The target is a LytTr DNA-binding domain-containing protein from Pedobacter hartonius.

Target sequence: MLDYTLDELDRRLDPDAFFRLNRQYITSFLAVRSVHNYFNGKLKVYVDPEVPSGIIVSKNRANQFKQWLNR

Starting minibinder sequence: MKLKIPVESLKIDEDKFDVKLKDVEADVKVDENGKVKSIDGIRFDVNGEELNIFLGSFPVPPDLSSIEGAIEIVKEILKNVLKLLQ

Predicted starting complex, target first:
Amino acid sequence: MLDYTLDELDRRLDPDAFFRLNRQYITSFLAVRSVHNYFNGKLKVYVDPEVPSGIIVSKNRANQFKQWLNR
Amino acid sequence: MKLKIPVESLKIDEDKFDVKLKDVEADVKVDENGKVKSIDGIRFDVNGEELNIFLGSFPVPPDLSSIEGAIEIVKEILKNVLKLLQ
């Protein structure tokens, strides 16, 4: 019942656990399901809860997003 | 389910973050007794623009599974996201 401490909750809420995909969308690390190449060096990101068409990450942010995912 | 949260109840220091918040709504999963099991996302208006946070079924500890406990978790998530926006 109390397997999940408030200290663990605080660690999961660390700002580094979030990435701004674009102007309208922020994802937690846990929410990212898959990442795909898209035209012109962009990425298409699928998250939970599902956005049917995915979310586009610009060319300028694509490498930063990949580095954030591999941390 | 959609949980509409009055901004006043979050007690977030908007001046510290230089933001104006409104229309905060959390997407939560509840059990048959109304206890919150997870928070899946948060949608809110920040400075006149809509922002959506995807949480991937963020688990809620049983001792925070009341509506009030879930609001405290939303408050902490928003504070950390607001730091990201700075």

All structures and changes in binding described here are computed predictions, not measurements.

Problem: Indicate whether the binder mutation p.Ser38Ala is predicted to raise, lower or preserve binding to the target.

Solution: It preserves predicted binding. In the binder's third strand, neither serine nor alanine keeps a steady hold on the target. Elsewhere, binder Ile53 and Ile77 lose contact with target Phe18, and binder Gly56 loses its backbone hydrogen bond to target Asp48, at no evident cost. The starting design remains the parent sequence, the best so far, from which each new variant is made.

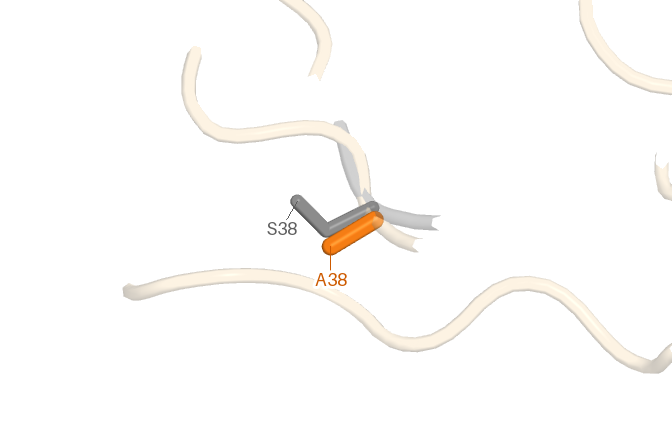
Close-up of p.Ser38Ala, with the old side chain gray and the new one orange; target residues, otherwise blue, are too distant to appear. Here and below, any dashes link polar atoms that lie close in one sampled model; only those that persist from model to model count as bonds in the text.

Problem: Explain what p.Leu55Ile does to predicted binding.

Solution: It impairs predicted binding. In the loop after the binder's fourth strand, Leu55 rests against target Phe18. Isoleucine keeps the backbone hydrogen bond to target Ser28 but loses Phe18, as do binder Ile77 and Val81, while binder Leu84 parts from target Phe19. Branching closer to the backbone probably unsettles this hydrophobic cluster. Leucine stays.

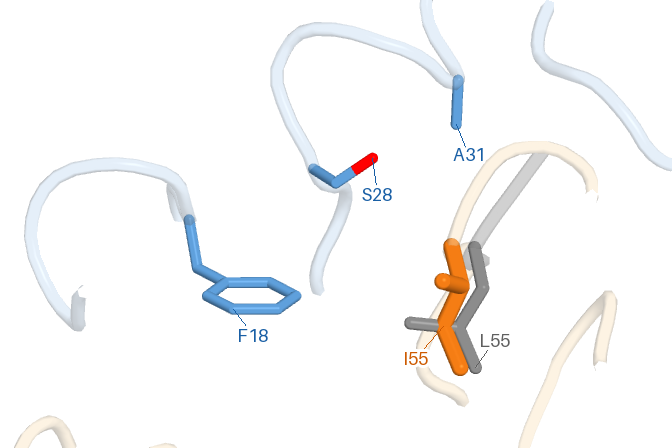
The p.Leu55Ile site with target Phe18, Ser28 and Ala31.

Problem: Tag the predicted binding of the p.Phe54Val variant as better, worse or a tie.

Solution: Better, by a large predicted margin. Phe54, in the binder's fourth strand, spreads across target Tyr25, Thr27, Val47, Asp48, Pro49, Val51 and Ile55. Valine touches Tyr25, Val47 and now Ala31 of the target, and keeps the backbone pairing with target Ile26 and Ser28. Nearby, binder Asp40 reaches target Pro49 and binder Asn52 adds a hydrogen bond to the backbone of target Gln24, though binder Ile53 leaves target Ile26. Valine is compact and suits strands, so it may let the paired strands settle more comfortably than the bulky ring does. This variant becomes the parent sequence.

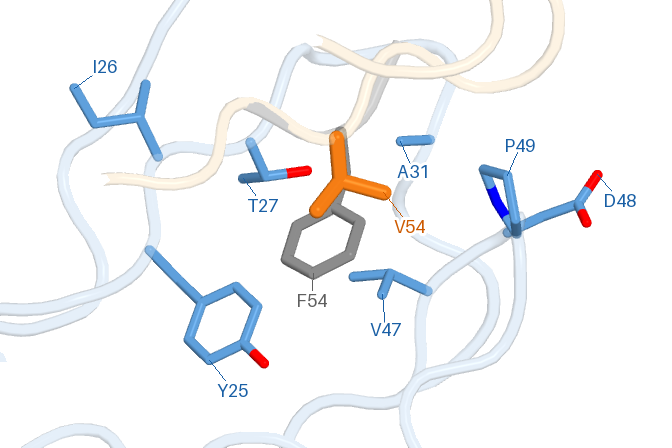
The p.Phe54Val site with target Tyr25, Ile26, Thr27, Ala31, Val47, Asp48 and Pro49.

Problem: Does the p.Asp40Met variant lose, gain or keep predicted affinity?

Solution: Predicted affinity is preserved. Aspartate and methionine both lie against target Pro49 from the binder's third strand, so this contact seems indifferent to charge. The mutation is not carried forward.

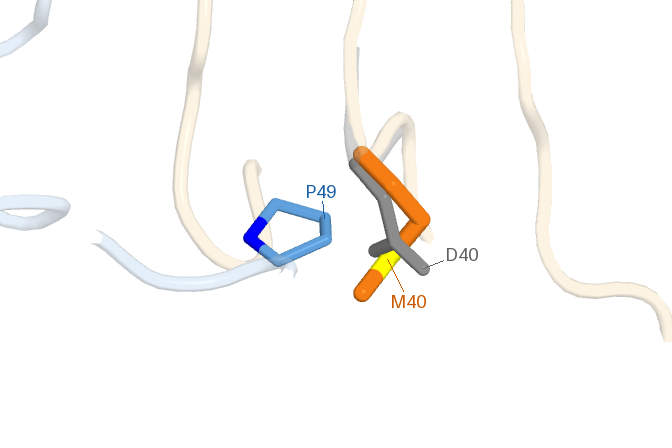
The p.Asp40Met site with target Pro49.

Problem: Is predicted binding better after p.Leu55Tyr, or not?

Solution: It is not; predicted binding is far worse. Like leucine, tyrosine in this binder loop touches target Phe18 and keeps the backbone hydrogen bond to target Ser28. It also presses against Ser28, while binder Ile77 loses target Phe18 and binder Leu64 meets target Thr5. These contacts alone do not explain so large a drop, but the bigger ring and its polar hydroxyl may fit poorly in a space suited to leucine. The parent sequence keeps Leu55.

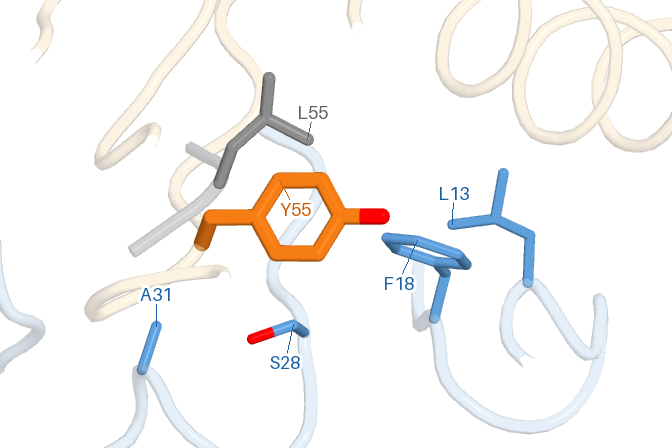
The p.Leu55Tyr site with target Leu13, Phe18, Ser28 and Ala31.

Problem: Say the binder carries p.Val54Gly. Is the prediction a gain, a loss or no real change in binding?

Solution: A predicted loss. Glycine preserves the fourth strand's backbone bonds to target Ile26 and Ser28, but has no side chain to replace valine's contacts with target Tyr25, Ala31 and Val47. Binder Leu51 also loses target Tyr25. Smaller is therefore not always better here, probably because glycine leaves a gap and loosens the strand. Valine stays.

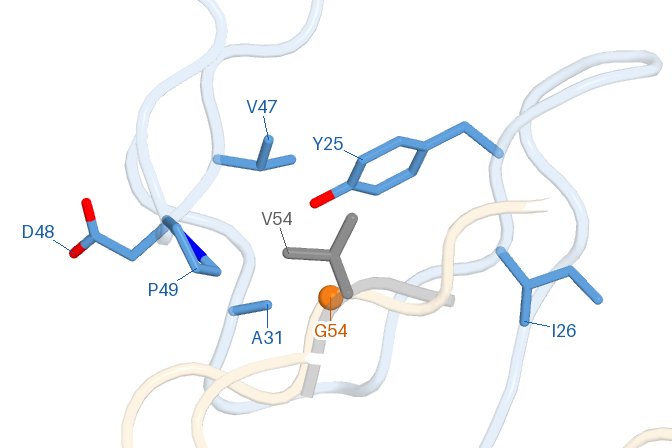
The p.Val54Gly site with target Tyr25, Ile26, Ala31, Val47, Asp48 and Pro49.

Problem: Indicate whether p.Asn80Ser is expected to raise, lower or preserve binding.

Solution: It raises expected binding. From the binder's helix, both residues hydrogen-bond to the backbone of target Leu13 and touch target Pro15, though serine gives up asparagine's packing against Leu13. Binder Lys83 now meets target Pro15, and binder Pro59 settles against target Tyr4. The shorter side chain may let the helix sit more snugly while keeping the hydrogen bond. This variant, with Val54 and Ser80, becomes the parent sequence.

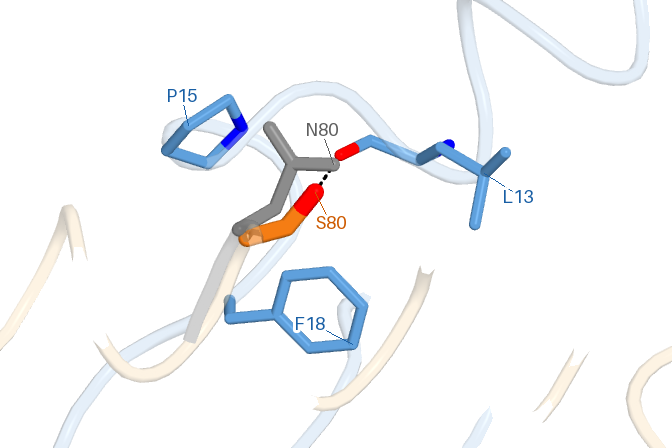
The p.Asn80Ser site with target Leu13, Pro15 and Phe18.

Problem: Explain what p.Glu76Lys does to modelled binding.

Solution: It leaves modelled binding essentially unchanged. Either residue leans on target Leu13 from the binder's helix. The contact probably uses the hydrocarbon part of the side chain, which would explain why reversing the charge matters little. Glutamate is retained.

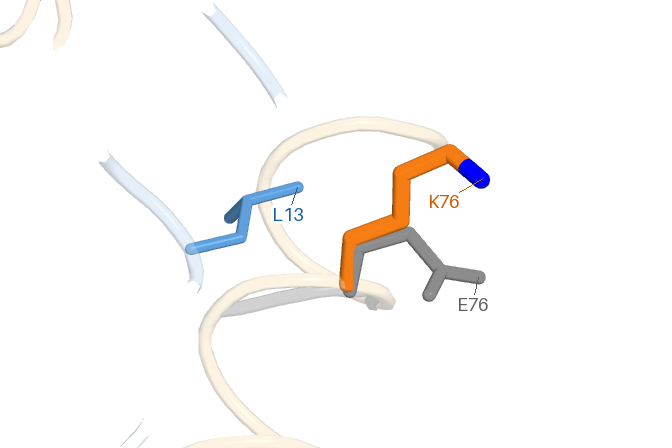
The p.Glu76Lys site with target Leu13.

Problem: Tag the p.Gly41Ser variant as better, worse or a tie in predicted binding.

Solution: A predicted tie. Gly41, in the binder's third strand, has no lasting target contact, whereas serine reaches target Pro49. Binder Val54 trades target Tyr25 for Thr27 and Pro49, and binder Leu84 picks up target Phe19. The added contacts bring no clear benefit, and the parent sequence stands.

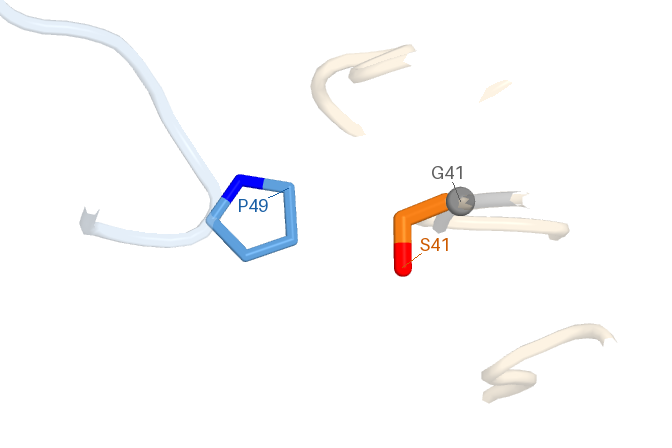
The p.Gly41Ser site with target Pro49.

Problem: Does the p.Leu64Phe variant lose, gain or keep computed affinity?

Solution: Computed affinity is preserved. This binder loop position makes no consistent contact with the target as either residue, so the aromatic ring apparently has nothing to engage. Leucine remains.

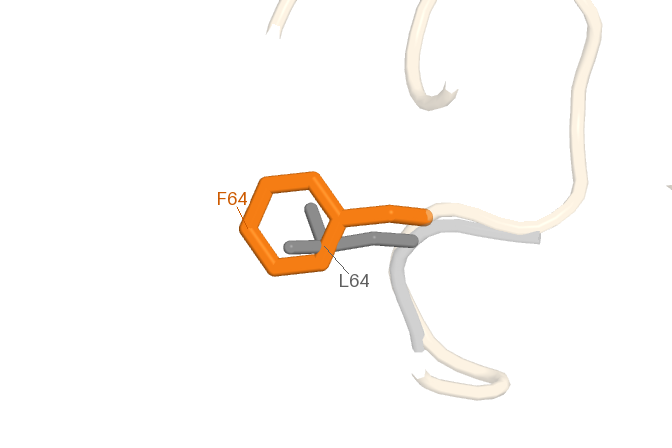
The p.Leu64Phe site, with no target residue near enough to draw.

Problem: Is modelled binding better after p.Asp63Ser, or not?

Solution: Not better; modelled binding is about the same. Neither residue steadily touches the target from this binder loop, suggesting that the negative charge contributes little. Binder Leu84 gains a contact with target Phe19, without evident benefit. The mutation is set aside.

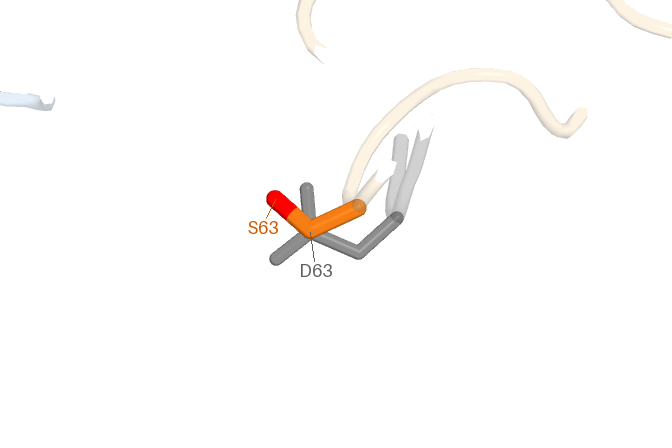
The p.Asp63Ser site, with no target residue close enough to show.

Problem: Say the binder carries p.Asp15Glu. Is the prediction a gain, a loss or no real change in binding?

Solution: No real change is predicted. The mutation lengthens an acidic side chain in a binder loop, and neither form engages the target. Elsewhere, the backbone hydrogen bond from binder Pro59 to target Tyr4 disappears at no apparent cost. The parent sequence is unchanged.

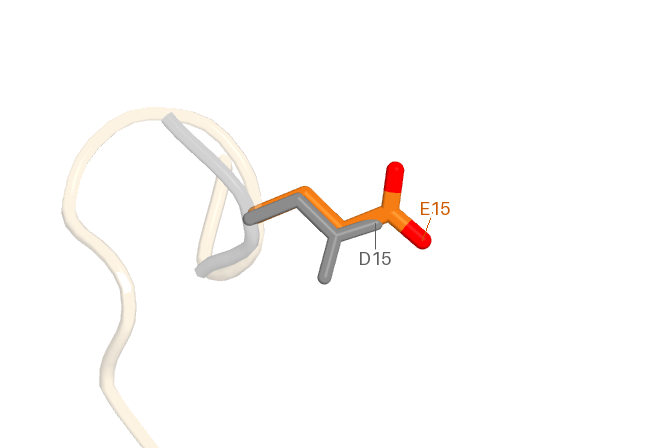
The p.Asp15Glu site, with no target residue in range.

Problem: Indicate whether p.Val81Trp is predicted to raise, lower or preserve binding.

Solution: It lowers predicted binding sharply. Val81, in the binder's helix, fits against target Phe18 and Ile26, while tryptophan keeps only Ile26. Binder Ser80 gains packing against target Leu13, but binder Pro59 and Pro61 both let go of target Tyr4. The large indole ring probably overfills the site and shifts the binder enough to detach that loop. Valine is kept.

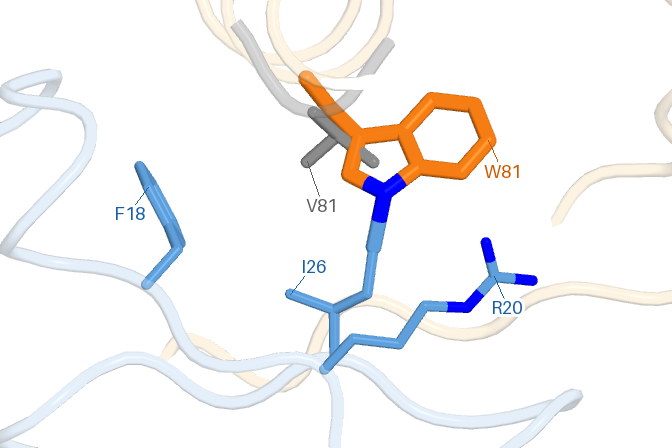
The p.Val81Trp site with target Phe18, Arg20 and Ile26.

Problem: Explain what p.Leu51Ile does to computed binding.

Solution: It leaves computed binding about the same. Leu51, in the binder's fourth strand, lies along target Gln24, Tyr25 and Ile26. Isoleucine retains only Ile26, and binder Asn52 loses its extra hydrogen bond to the backbone of target Gln24. The lost contacts appear dispensable, but with nothing gained the parent sequence keeps leucine.

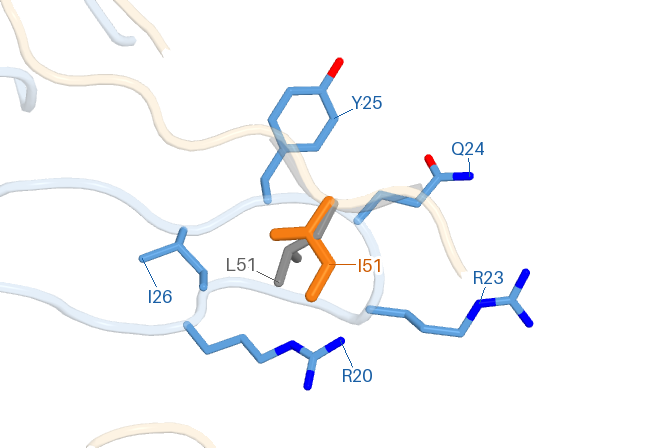
The p.Leu51Ile site with target Arg20, Arg23, Gln24, Tyr25 and Ile26.

Problem: Tag the expected binding of the p.Asp40Trp variant as better, worse or a tie.

Solution: An expected tie. Tryptophan touches target Pro49 from the binder's third strand, just as aspartate and methionine do, and binder Leu84 adds target Phe19. Tolerance of such different side chains suggests an open edge of the interface. Aspartate stays.

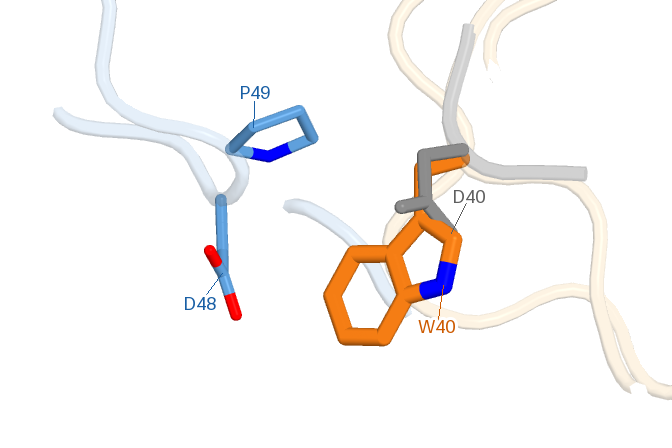
The p.Asp40Trp site with target Asp48 and Pro49.

Problem: Does the p.Leu84Pro variant lose, gain or keep predicted affinity?

Solution: It loses predicted affinity. Leu84 rests on target Phe18 from the binder's helix, whereas proline only grazes target Pro15. Binder Ile53 also loses target Phe18, and binder Lys83 loses target Pro15. Proline lacks both leucine's reach and the backbone amide hydrogen that a helix relies on, so lost packing and local distortion may each contribute. The mutation is not kept.

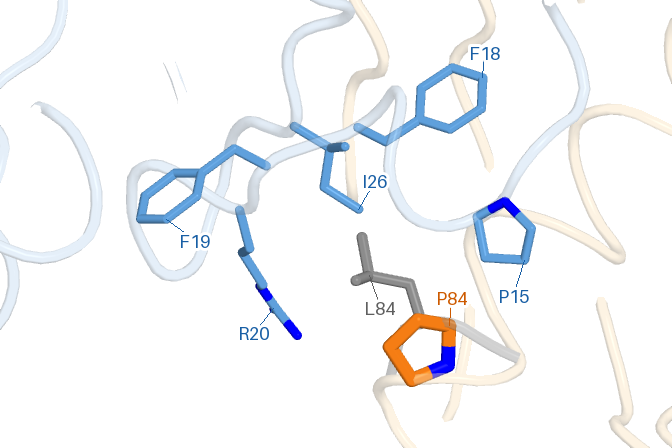
The p.Leu84Pro site with target Pro15, Phe18, Phe19, Arg20 and Ile26.

The best design overall carries p.Phe54Val and p.Asn80Ser. It is predicted to bind far better than the starting design, and its interface is modelled with confidence.

Final sequence: MKLKIPVESLKIDEDKFDVKLKDVEADVKVDENGKVKSIDGIRFDVNGEELNIVLGSFPVPPDLSSIEGAIEIVKEILKSVLKLLQ

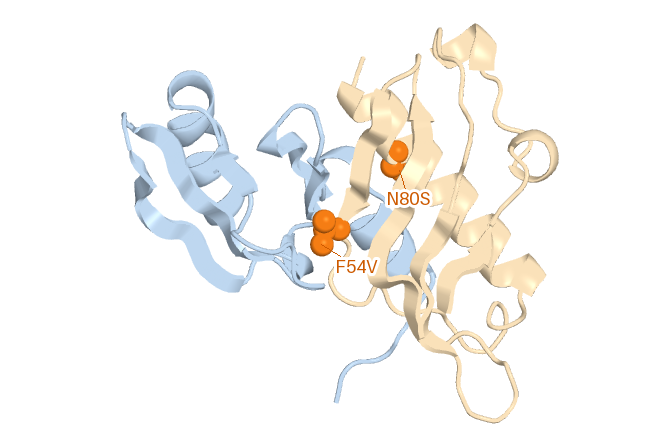
The whole final complex, with the target pale blue, the binder pale orange and the changed side chains, Val54 and Ser80, as orange spheres.

Against this target, the predictions favor a binder that pairs a strand with the target's backbone and surrounds target Phe18 with hydrophobic side chains. Binder Asn52 and Val54 provide the pairing with target Gln24, Ile26 and Ser28, and binder Gly56 adds a backbone bond to target Asp48. Binder position 54 does best with a compact hydrophobic side chain, with valine preferred to both phenylalanine and glycine.

Binder Ile53, Leu55, Ile77, Val81 and Leu84 enclose target Phe18, and where tested their shape seems to matter: the predictions favor leucine at 55 and 84 and valine at 81. At binder position 80 they favor a small polar residue, serine, that still bonds to the backbone of target Leu13. Binder Phe58 covers target Leu9, Arg12 and Leu13, and binder Pro59 and Pro61 meet target Tyr4, though no variant tests these positions directly.

The binder substitutions to avoid are tyrosine at 55, tryptophan at 81 and a return to phenylalanine at 54, followed by isoleucine at 55, glycine at 54 and proline at 84. Those tried at binder positions 15, 38, 40, 41, 51, 63, 64 and 76 make little difference to predicted binding.